Scientist: The target is a helix-turn-helix domain-containing protein from Lentzea, and the binder is a nanobody, each numbered sequentially along its chain.

Target: MPLSEDNSPFEMARRATRKAEFTRALKQLLKESELSLKQLAEKAGSELPRTTAHNLVTKQFPKREGQLRAFLTGCGVSTEDITRWVKEWQRLLFNEQQADSPDASA

Starting nanobody: QVQLQESGGGLVQPGGSLRLSCIASGRTFSISPMGWFRQVPGKERTFVSGILVDDDSTYYVNSVKGRFTISRDRAKNTVYLQMNSLKPEDTAVYYCAAHVSDSTGFYWGQGTQVTVSS

This is the structural model for those sequences.
Amino acid sequence: MPLSEDNSPFEMARRATRKAEFTRALKQLLKESELSLKQLAEKAGSELPRTTAHNLVTKQFPKREGQLRAFLTGCGVSTEDITRWVKEWQRLLFNEQQADSPDASA
Amino acid sequence: QVQLQESGGGLVQPGGSLRLSCIASGRTFSISPMGWFRQVPGKERTFVSGILVDDDSTYYVNSVKGRFTISRDRAKNTVYLQMNSLKPEDTAVYYCAAHVSDSTGFYWGQGTQVTVSS
């Protein structure tokens, strides 16, 4: 399909304007890596317990840079490309108090 | 531990300019990103502008693009916000924010008041 670059997990992250879109990018990355959450957690080590890995692909923006790096490394992302992902995560840190929480005053 | 101190706020007429400064002190290595948020009483803090330390990429909320410029002095751990063409809706307390490597949130200053009024 000619849409692979527009659909790449990194392009989803780069285009993201909300944290939930970043979560979808990580979910797609895990899907394309063909790893189970168990396999990812085994590759990523103690920084990324299985429940944390699950949360990162379902509902939670990475709280720490180390969690993101462990996820990406476990999925086989190159060191160069990890730096690009971290830049997009840092940009989305600014989108914080109010992200998609309709009930929270923050 | 990181402490942030804002300065440069004040009262200015519409169309005027102010320059905010934020000095980071304490354990300041590996700060990225840094930026500015603002808050009107009774409302949540909202993003104004930010800068990534690694490559100095800058970001702005749409309402300030072309009027505000964020910059930094790496040697002094200081971030600046040049605010030009100020409007009454820019009136707020402005807070400096800094994210320190592998922390779970921003450190915040105590804020500086900016008032744009005739």
């Amino acid at each position: 399909m000619p849409l692979s670059e527009d659909n790449s997990p990194f392009e989803m992250a780069r285009r993201a304007t909300r944290k939930a879109e970043f979560t979808r990018a990580l979910k797609q990355l895990l899907k394309e890596s063909e790893l189970s959450l168990k396999q990812l957690a085994e590759k990523a080590g103690s920084e990324l317990p299985r429940t944390t890995a699950h949360n990162l692909v379902t509902k939670q923006f990475p709280k720490r840079e180390g969690q993101l790096r462990a996820f990406l490394t476990g999925c086989g992302v190159s060191t160069e490309d990890i730096t690009r992902w971290v830049k997009e995560w840092q940009r989305l840190l600014f989108n914080e108090q109010q992200a998609d929480s309709p009930d929270a005053s923050a | 531990q990181v402490q942030l101190q804002e300065s440069g706020g004040g009262l200015v007429q519409p169309g005027g300019s102010l320059r905010l400064s934020c000095i980071a002190s304490g354990r300041t290595f590996s700060i990225s990103p840094m930026g500015w948020f603002r808050q009107v009483p009774g409302k949540e803090r909202t993003f104004v502008s930010g800068i990534l330390v690694d490559d100095d990429s800058t970001y702005y909320v749409n309402s300030v693009k072309g009027r505000f410029t964020i910059s930094r002095d790496r040697a002094k751990n200081t971030v600046y916000l040049q605010m030009n063409s100020l409007k009454p809706e820019d009136t707020a307390v402005y807070y400096c924010a800094a994210h320190v490597s592998d922390s779970t949130g921003f450190y915040w200053g105590q804020g500086t008041q900016v008032t744009v009024s005739s």

Colleague: Every structure and outcome here comes from computation, with no affinity actually measured.

Scientist: Is predicted binding worse or better with the nanobody mutations D55S, Y59G and D102N?

Colleague: Far worse. In CDR2, D55 gives up its salt bridge to target K87, and glycine cannot replace the ring of Y59 against target R91 and F94. The binder shifts, and its S57 also loses a hydrogen bond to K87. In CDR3, N102 keeps the hydrogen bond to the target's G66 backbone, so the CDR2 changes are the likelier cause.

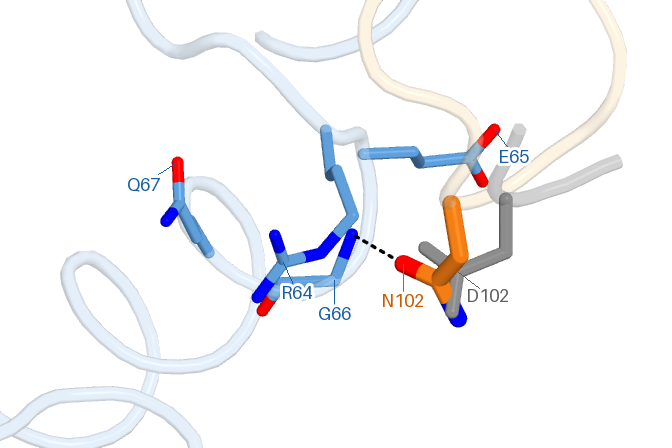
D102N near target R64, E65, G66 and Q67, with the old side chain gray, the new one orange and target residues blue. These views use one predicted model apiece and draw its polar contacts as dashes; the description keeps to bonds found in a majority of the models.

Scientist: Do I51F and F106N weaken the modelled interaction?

Colleague: Yes, severely, and no reliable complex emerges. I51 in CDR2 only grazes target F94, whereas F106 in CDR3 rests on target L93 and F94. A small polar asparagine probably covers that hydrophobic patch poorly, though the bulkier F51 may contribute.

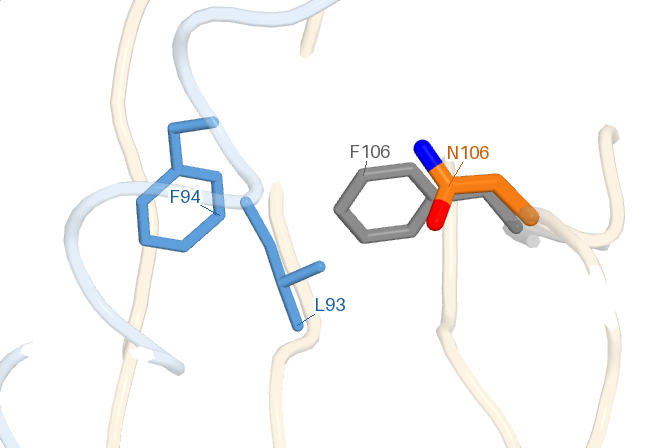
F106N beside target L93 and F94, with the mutant laid onto the earlier pose.

Scientist: Does the mutant with D54M and S103G lose predicted affinity?

Colleague: No, it gains affinity and becomes the baseline. In CDR2, D54 hardly reaches target Q90, while methionine lies against target K87, whose long hydrocarbon stem suits it. CDR3 position 103 stays at the fringe of target K63 and R64. The pose moves, adding packing between binder D55 and K87, while binder S101 meets target E65 with a backbone hydrogen bond. Neither mutation can be credited alone.

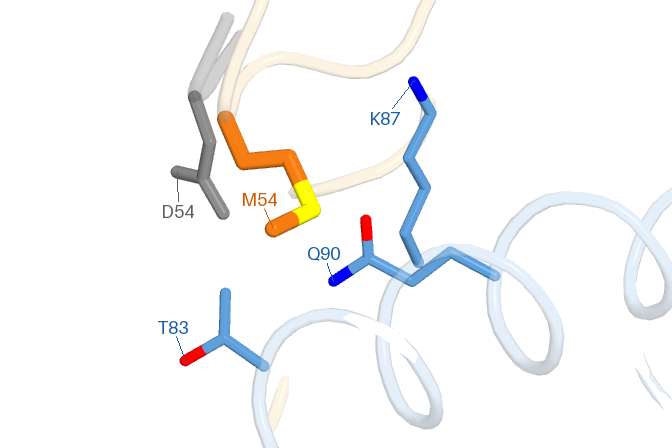
D54M with target T83, K87 and Q90.

Scientist: Does S32G reduce the computed affinity?

Colleague: No, it seems to increase, so G32 joins the baseline. This CDR1 serine hydrogen-bonds to target Q90, which glycine only brushes. The contacts don't explain the gain, though glycine may let the loop settle more comfortably.

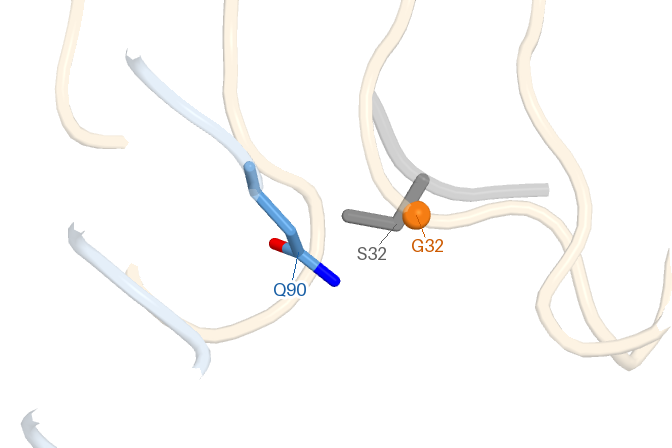
S32G beside target Q90.

Scientist: Is the mutant with S57H, T104Q and F106V expected to be a poorer binder than the baseline?

Colleague: Yes, far poorer, with no dependable pose. It alters the CDR2 serine that hydrogen-bonds to target K87, the CDR3 threonine against target R64, and the ring on target L93 and F94. Valine is hydrophobic but may be too short to stand in for that ring.

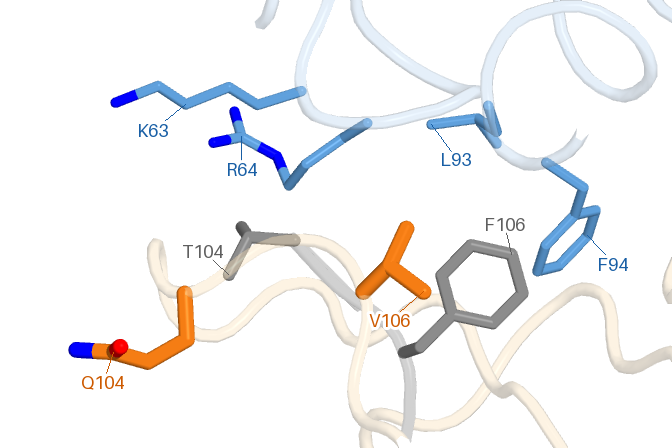
F106V and T104Q with target K63, R64, L93 and F94.

Scientist: Do G35Y, S57Y and S101R reduce predicted binding?

Colleague: Yes, sharply, and the model cannot place the binder with confidence. G35 in CDR1 lies just within reach of target F94, and S57 bonds to target K87, so tyrosines might crowd either spot. Arginine at CDR3 position 101 could complement target E65, but any benefit is hidden in this combination.

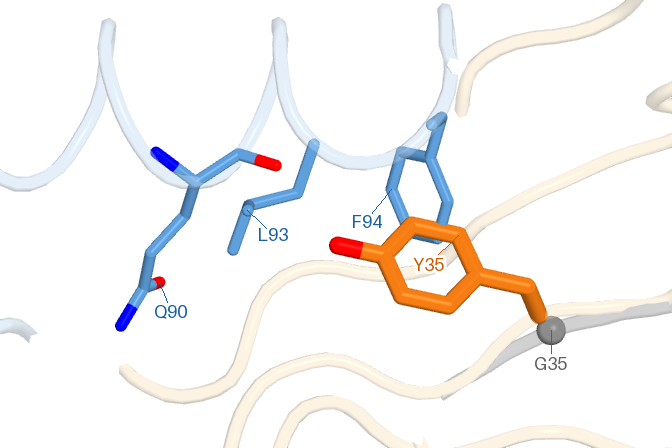
G35Y near target Q90, L93 and F94, with the mutant laid onto the earlier pose.

Scientist: With S57T and T104E, is modelled binding worse or better?

Colleague: Neither; it is about unchanged, and the baseline stays. Threonine retains a hydroxyl and the hydrogen bond to target K87, adding some packing. E104 forms a salt bridge with target R64 and reaches K63, while binder Y59 picks up target A106. The chemistry looks complementary, but the extra contacts bring no clear gain.

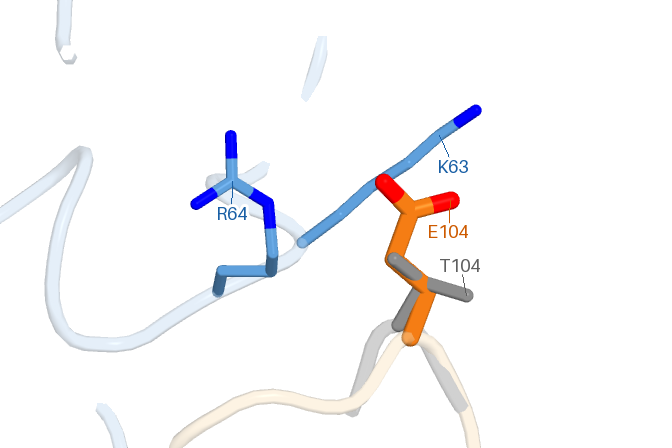
T104E with target K63 and R64.

Scientist: Does F106I alone weaken the predicted interaction?

Colleague: Yes, greatly. Isoleucine scarcely reaches target L93 and F94, and the binder slides. Its M54 finds target V86, but L52 and Y59 leave F94, and H99 leaves target W89. I infer that hydrophobicity is not enough here, and that the broad, flat ring helps seat the whole interface.

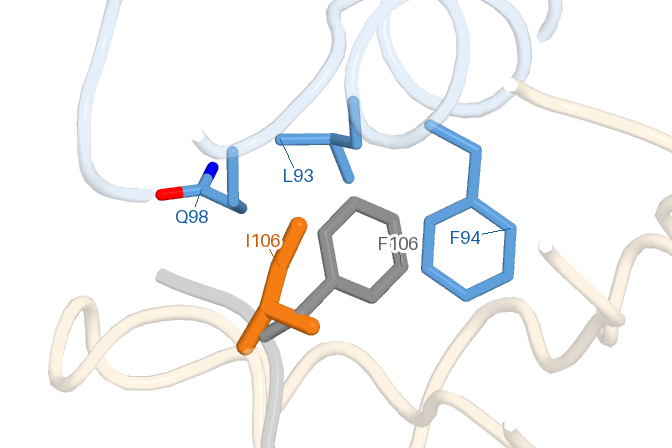
F106I with target L93, F94 and Q98, with the old binder laid onto the new pose.

Scientist: Is the mutant with L52Y and Y59I predicted to lose affinity?

Colleague: Yes, a great deal, and it has no convincing pose. In the baseline's CDR2, L52 nestles against target K87, Q90 and F94, while Y59 covers R91 and F94. Enlarging one and shrinking the other plausibly spoils the fit around F94, though their effects can't be separated.

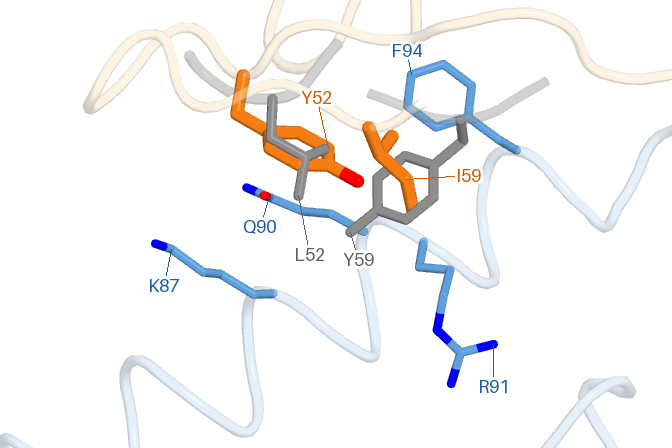
L52Y and Y59I with target K87, Q90, R91 and F94.

Scientist: Do P33Q, L52N and S57T lower the expected affinity?

Colleague: Yes, it seems to fall steeply, leaving the pose uncertain. P33 in CDR1 sits against target Q90 and F94, as does L52, and both become polar amides. Since S57T is tolerated alongside T104E, the loss of these nonpolar surfaces is the more likely explanation.

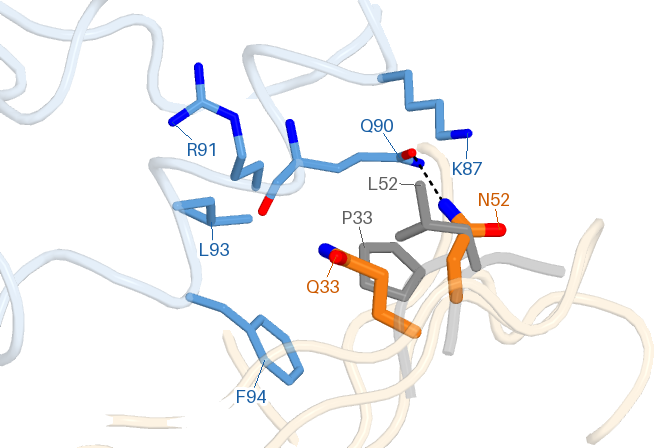
P33Q and L52N with target K87, Q90, R91, L93 and F94.

Scientist: Would G50H, T104S and F106D make a poorer binder than the baseline in the model?

Colleague: Yes, much poorer. In CDR2, H50 presses on target R91 and F94, where glycine only skims F94. S104 lets go of target R64, and D106 puts a charge against F94 while losing L93. The shifted binder gains contacts with target V86, Q90 and L93, but its L52 and Y59 leave F94 and its H99 leaves W89. Those same losses follow F106I, which suggests the missing ring matters again.

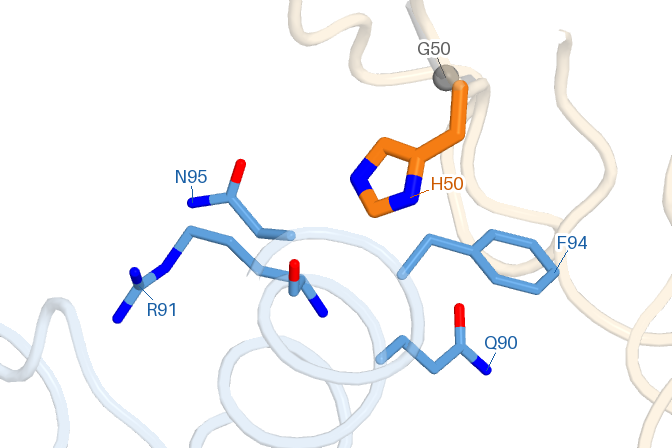
G50H with target Q90, R91, F94 and N95.

Scientist: Do G50Y, L52F and S57M reduce computed binding?

Colleague: Yes, drastically, and no trustworthy arrangement appears. All enlarge CDR2 side chains. The new rings may overcrowd the space around target F94, and methionine lacks the hydroxyl that S57 offers target K87.

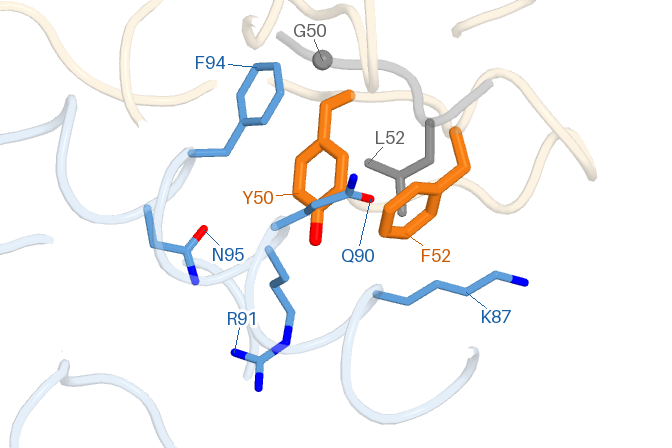
L52F and G50Y with target K87, Q90, R91, F94 and N95.

Scientist: Do S57K and D102Q leave predicted binding worse or better?

Colleague: Worse. K57 has no lasting contact with the target, so the hydrogen bond to K87 goes, and a positive charge near that lysine is probably unwelcome. Position 102 by now only skirts target R64 with either side chain, although losing its negative charge could also count.

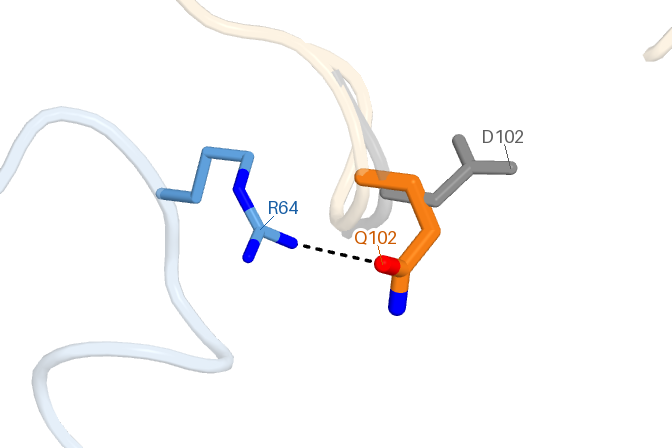
D102Q beside target R64.

Scientist: Does D55S by itself weaken the modelled interaction?

Colleague: Yes, very much, to the point that the pose is unreliable. D55 both leans on target K87 and pairs with its charge. A neutral serine cannot form that salt bridge, and this mutation alone is enough for a large predicted loss.

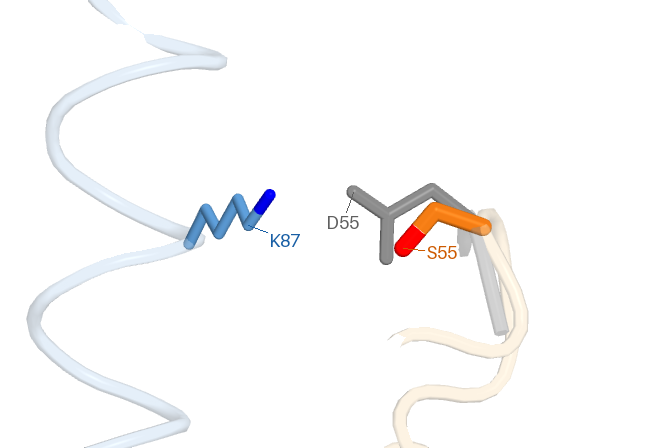
D55S beside target K87, with the mutant laid onto the earlier pose.

Scientist: Do H99W, V100L and T104E, all in CDR3, cost any predicted affinity?

Colleague: No, affinity rises, and all are carried forward. W99 meets target W89 and L93 as histidine does, but with a larger hydrophobic face. Position 100 stays off the target, and E104 again forms a salt bridge with target R64. T104E brings no clear gain when paired with S57T, so tryptophan is an attractive explanation, but it is not tested alone.

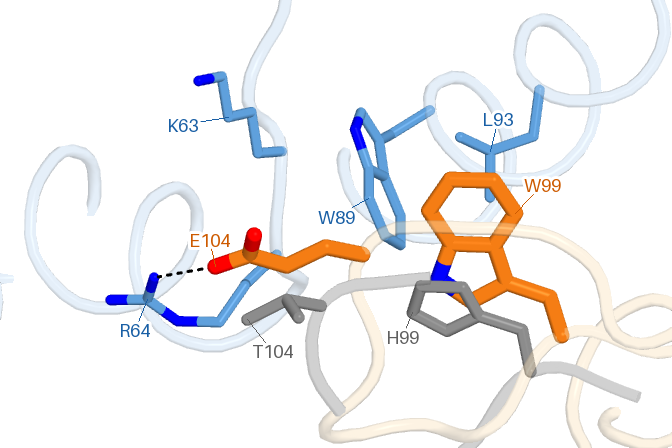
H99W and T104E with target K63, R64, W89 and L93.

Scientist: Does D55A reduce the computed affinity?

Colleague: Yes, it seems to decrease. Alanine still touches target K87, but the salt bridge disappears and binder M54 loses its hold on that lysine. Together with D55S, this points to a need for negative charge here. The predicted drop is milder than with serine, though the baselines differ.

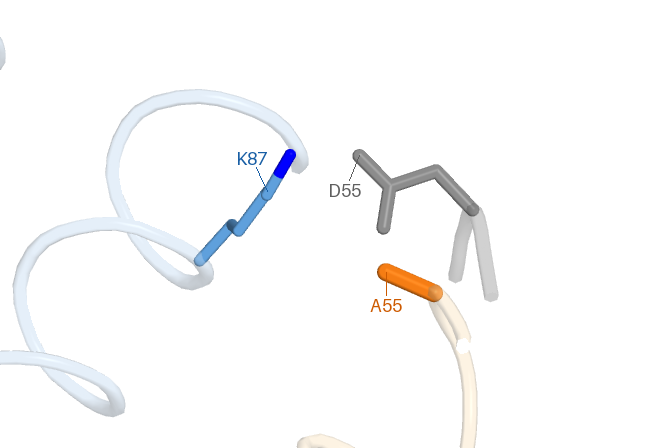
D55A beside target K87.

Scientist: Is the P33H mutant predicted to bind more poorly than the baseline?

Colleague: Yes, far more poorly. Histidine touches target L93 and F94 and hydrogen-bonds to the L93 backbone, but in a different binding pose. The compact proline against target Q90 and F94 probably suits the original arrangement, and the new bond does not compensate.

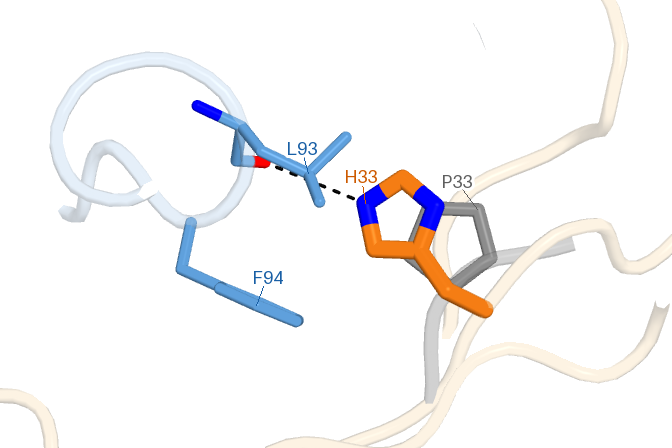
P33H with target L93 and F94, with the old binder laid onto the new pose.

Scientist: Do F29S and V53F reduce binding in the predictions?

Colleague: No, they increase it, and this mutant becomes the baseline. Neither position 29 in CDR1 nor 53 in CDR2 holds a steady contact with the target, before or after. Any effect through loop shape is conjecture.

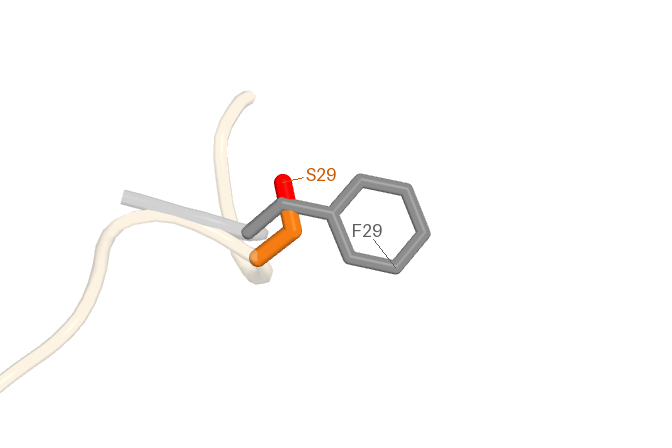
F29S, with no target residue close enough to be drawn.

Scientist: Is expected binding worse or better with I51Y?

Colleague: Neither, so the baseline keeps I51. Both side chains make only glancing contact with target F94. This CDR2 position apparently has room for a ring, which makes F106N the stronger suspect in the earlier mutant with I51F.

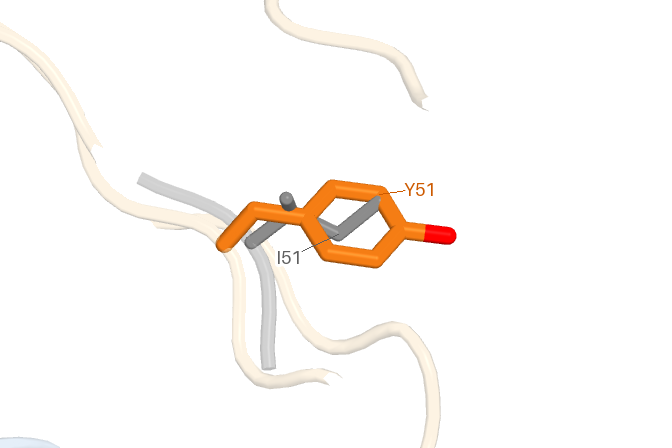
I51Y, with no target residue close enough to be drawn.

Scientist: Which design is best overall?

Colleague: The one carrying F29S, S32G, V53F, D54M, H99W, V100L, S103G and T104E. It is predicted to bind far better than the start, with a confidently modelled interface.

Final nanobody: QVQLQESGGGLVQPGGSLRLSCIASGRTSSIGPMGWFRQVPGKERTFVSGILFMDDSTYYVNSVKGRFTISRDRAKNTVYLQMNSLKPEDTAVYYCAAWLSDGEGFYWGQGTQVTVSS

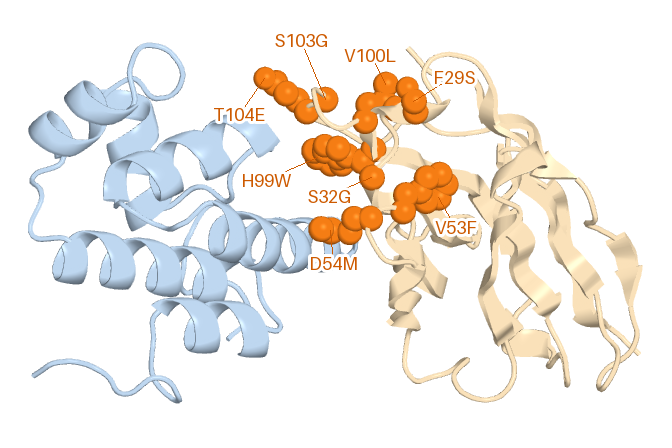
The final complex, with the target pale blue, the binder pale orange and side chains that differ from the start as orange spheres.

Scientist: So what does this target want from a binder?

Colleague: The predictions favor a close nonpolar fit around the target's helical W89, L93 and F94. Binder P33, L52, Y59 and F106 surround F94 together with framework F37 and F47, while W99 covers W89 and L93. The evidence is clearest for an aromatic ring at 106 and a compact proline at 33.

Target K87 is best served by a negative charge at binder position 55 and a small hydroxyl at 57, with M54 alongside. E104 complements target R64, though its own benefit is unproven.

The predictions disfavor neutralizing D55, replacing F106 with something smaller or polar, and enlarging P33. Bulky residues at 35, 50, 52 and 57, and the loss of Y59, also look risky, although they appear only in combinations. Extra contacts seldom seem to help when they cost the fit around target F94 or the bonds to K87.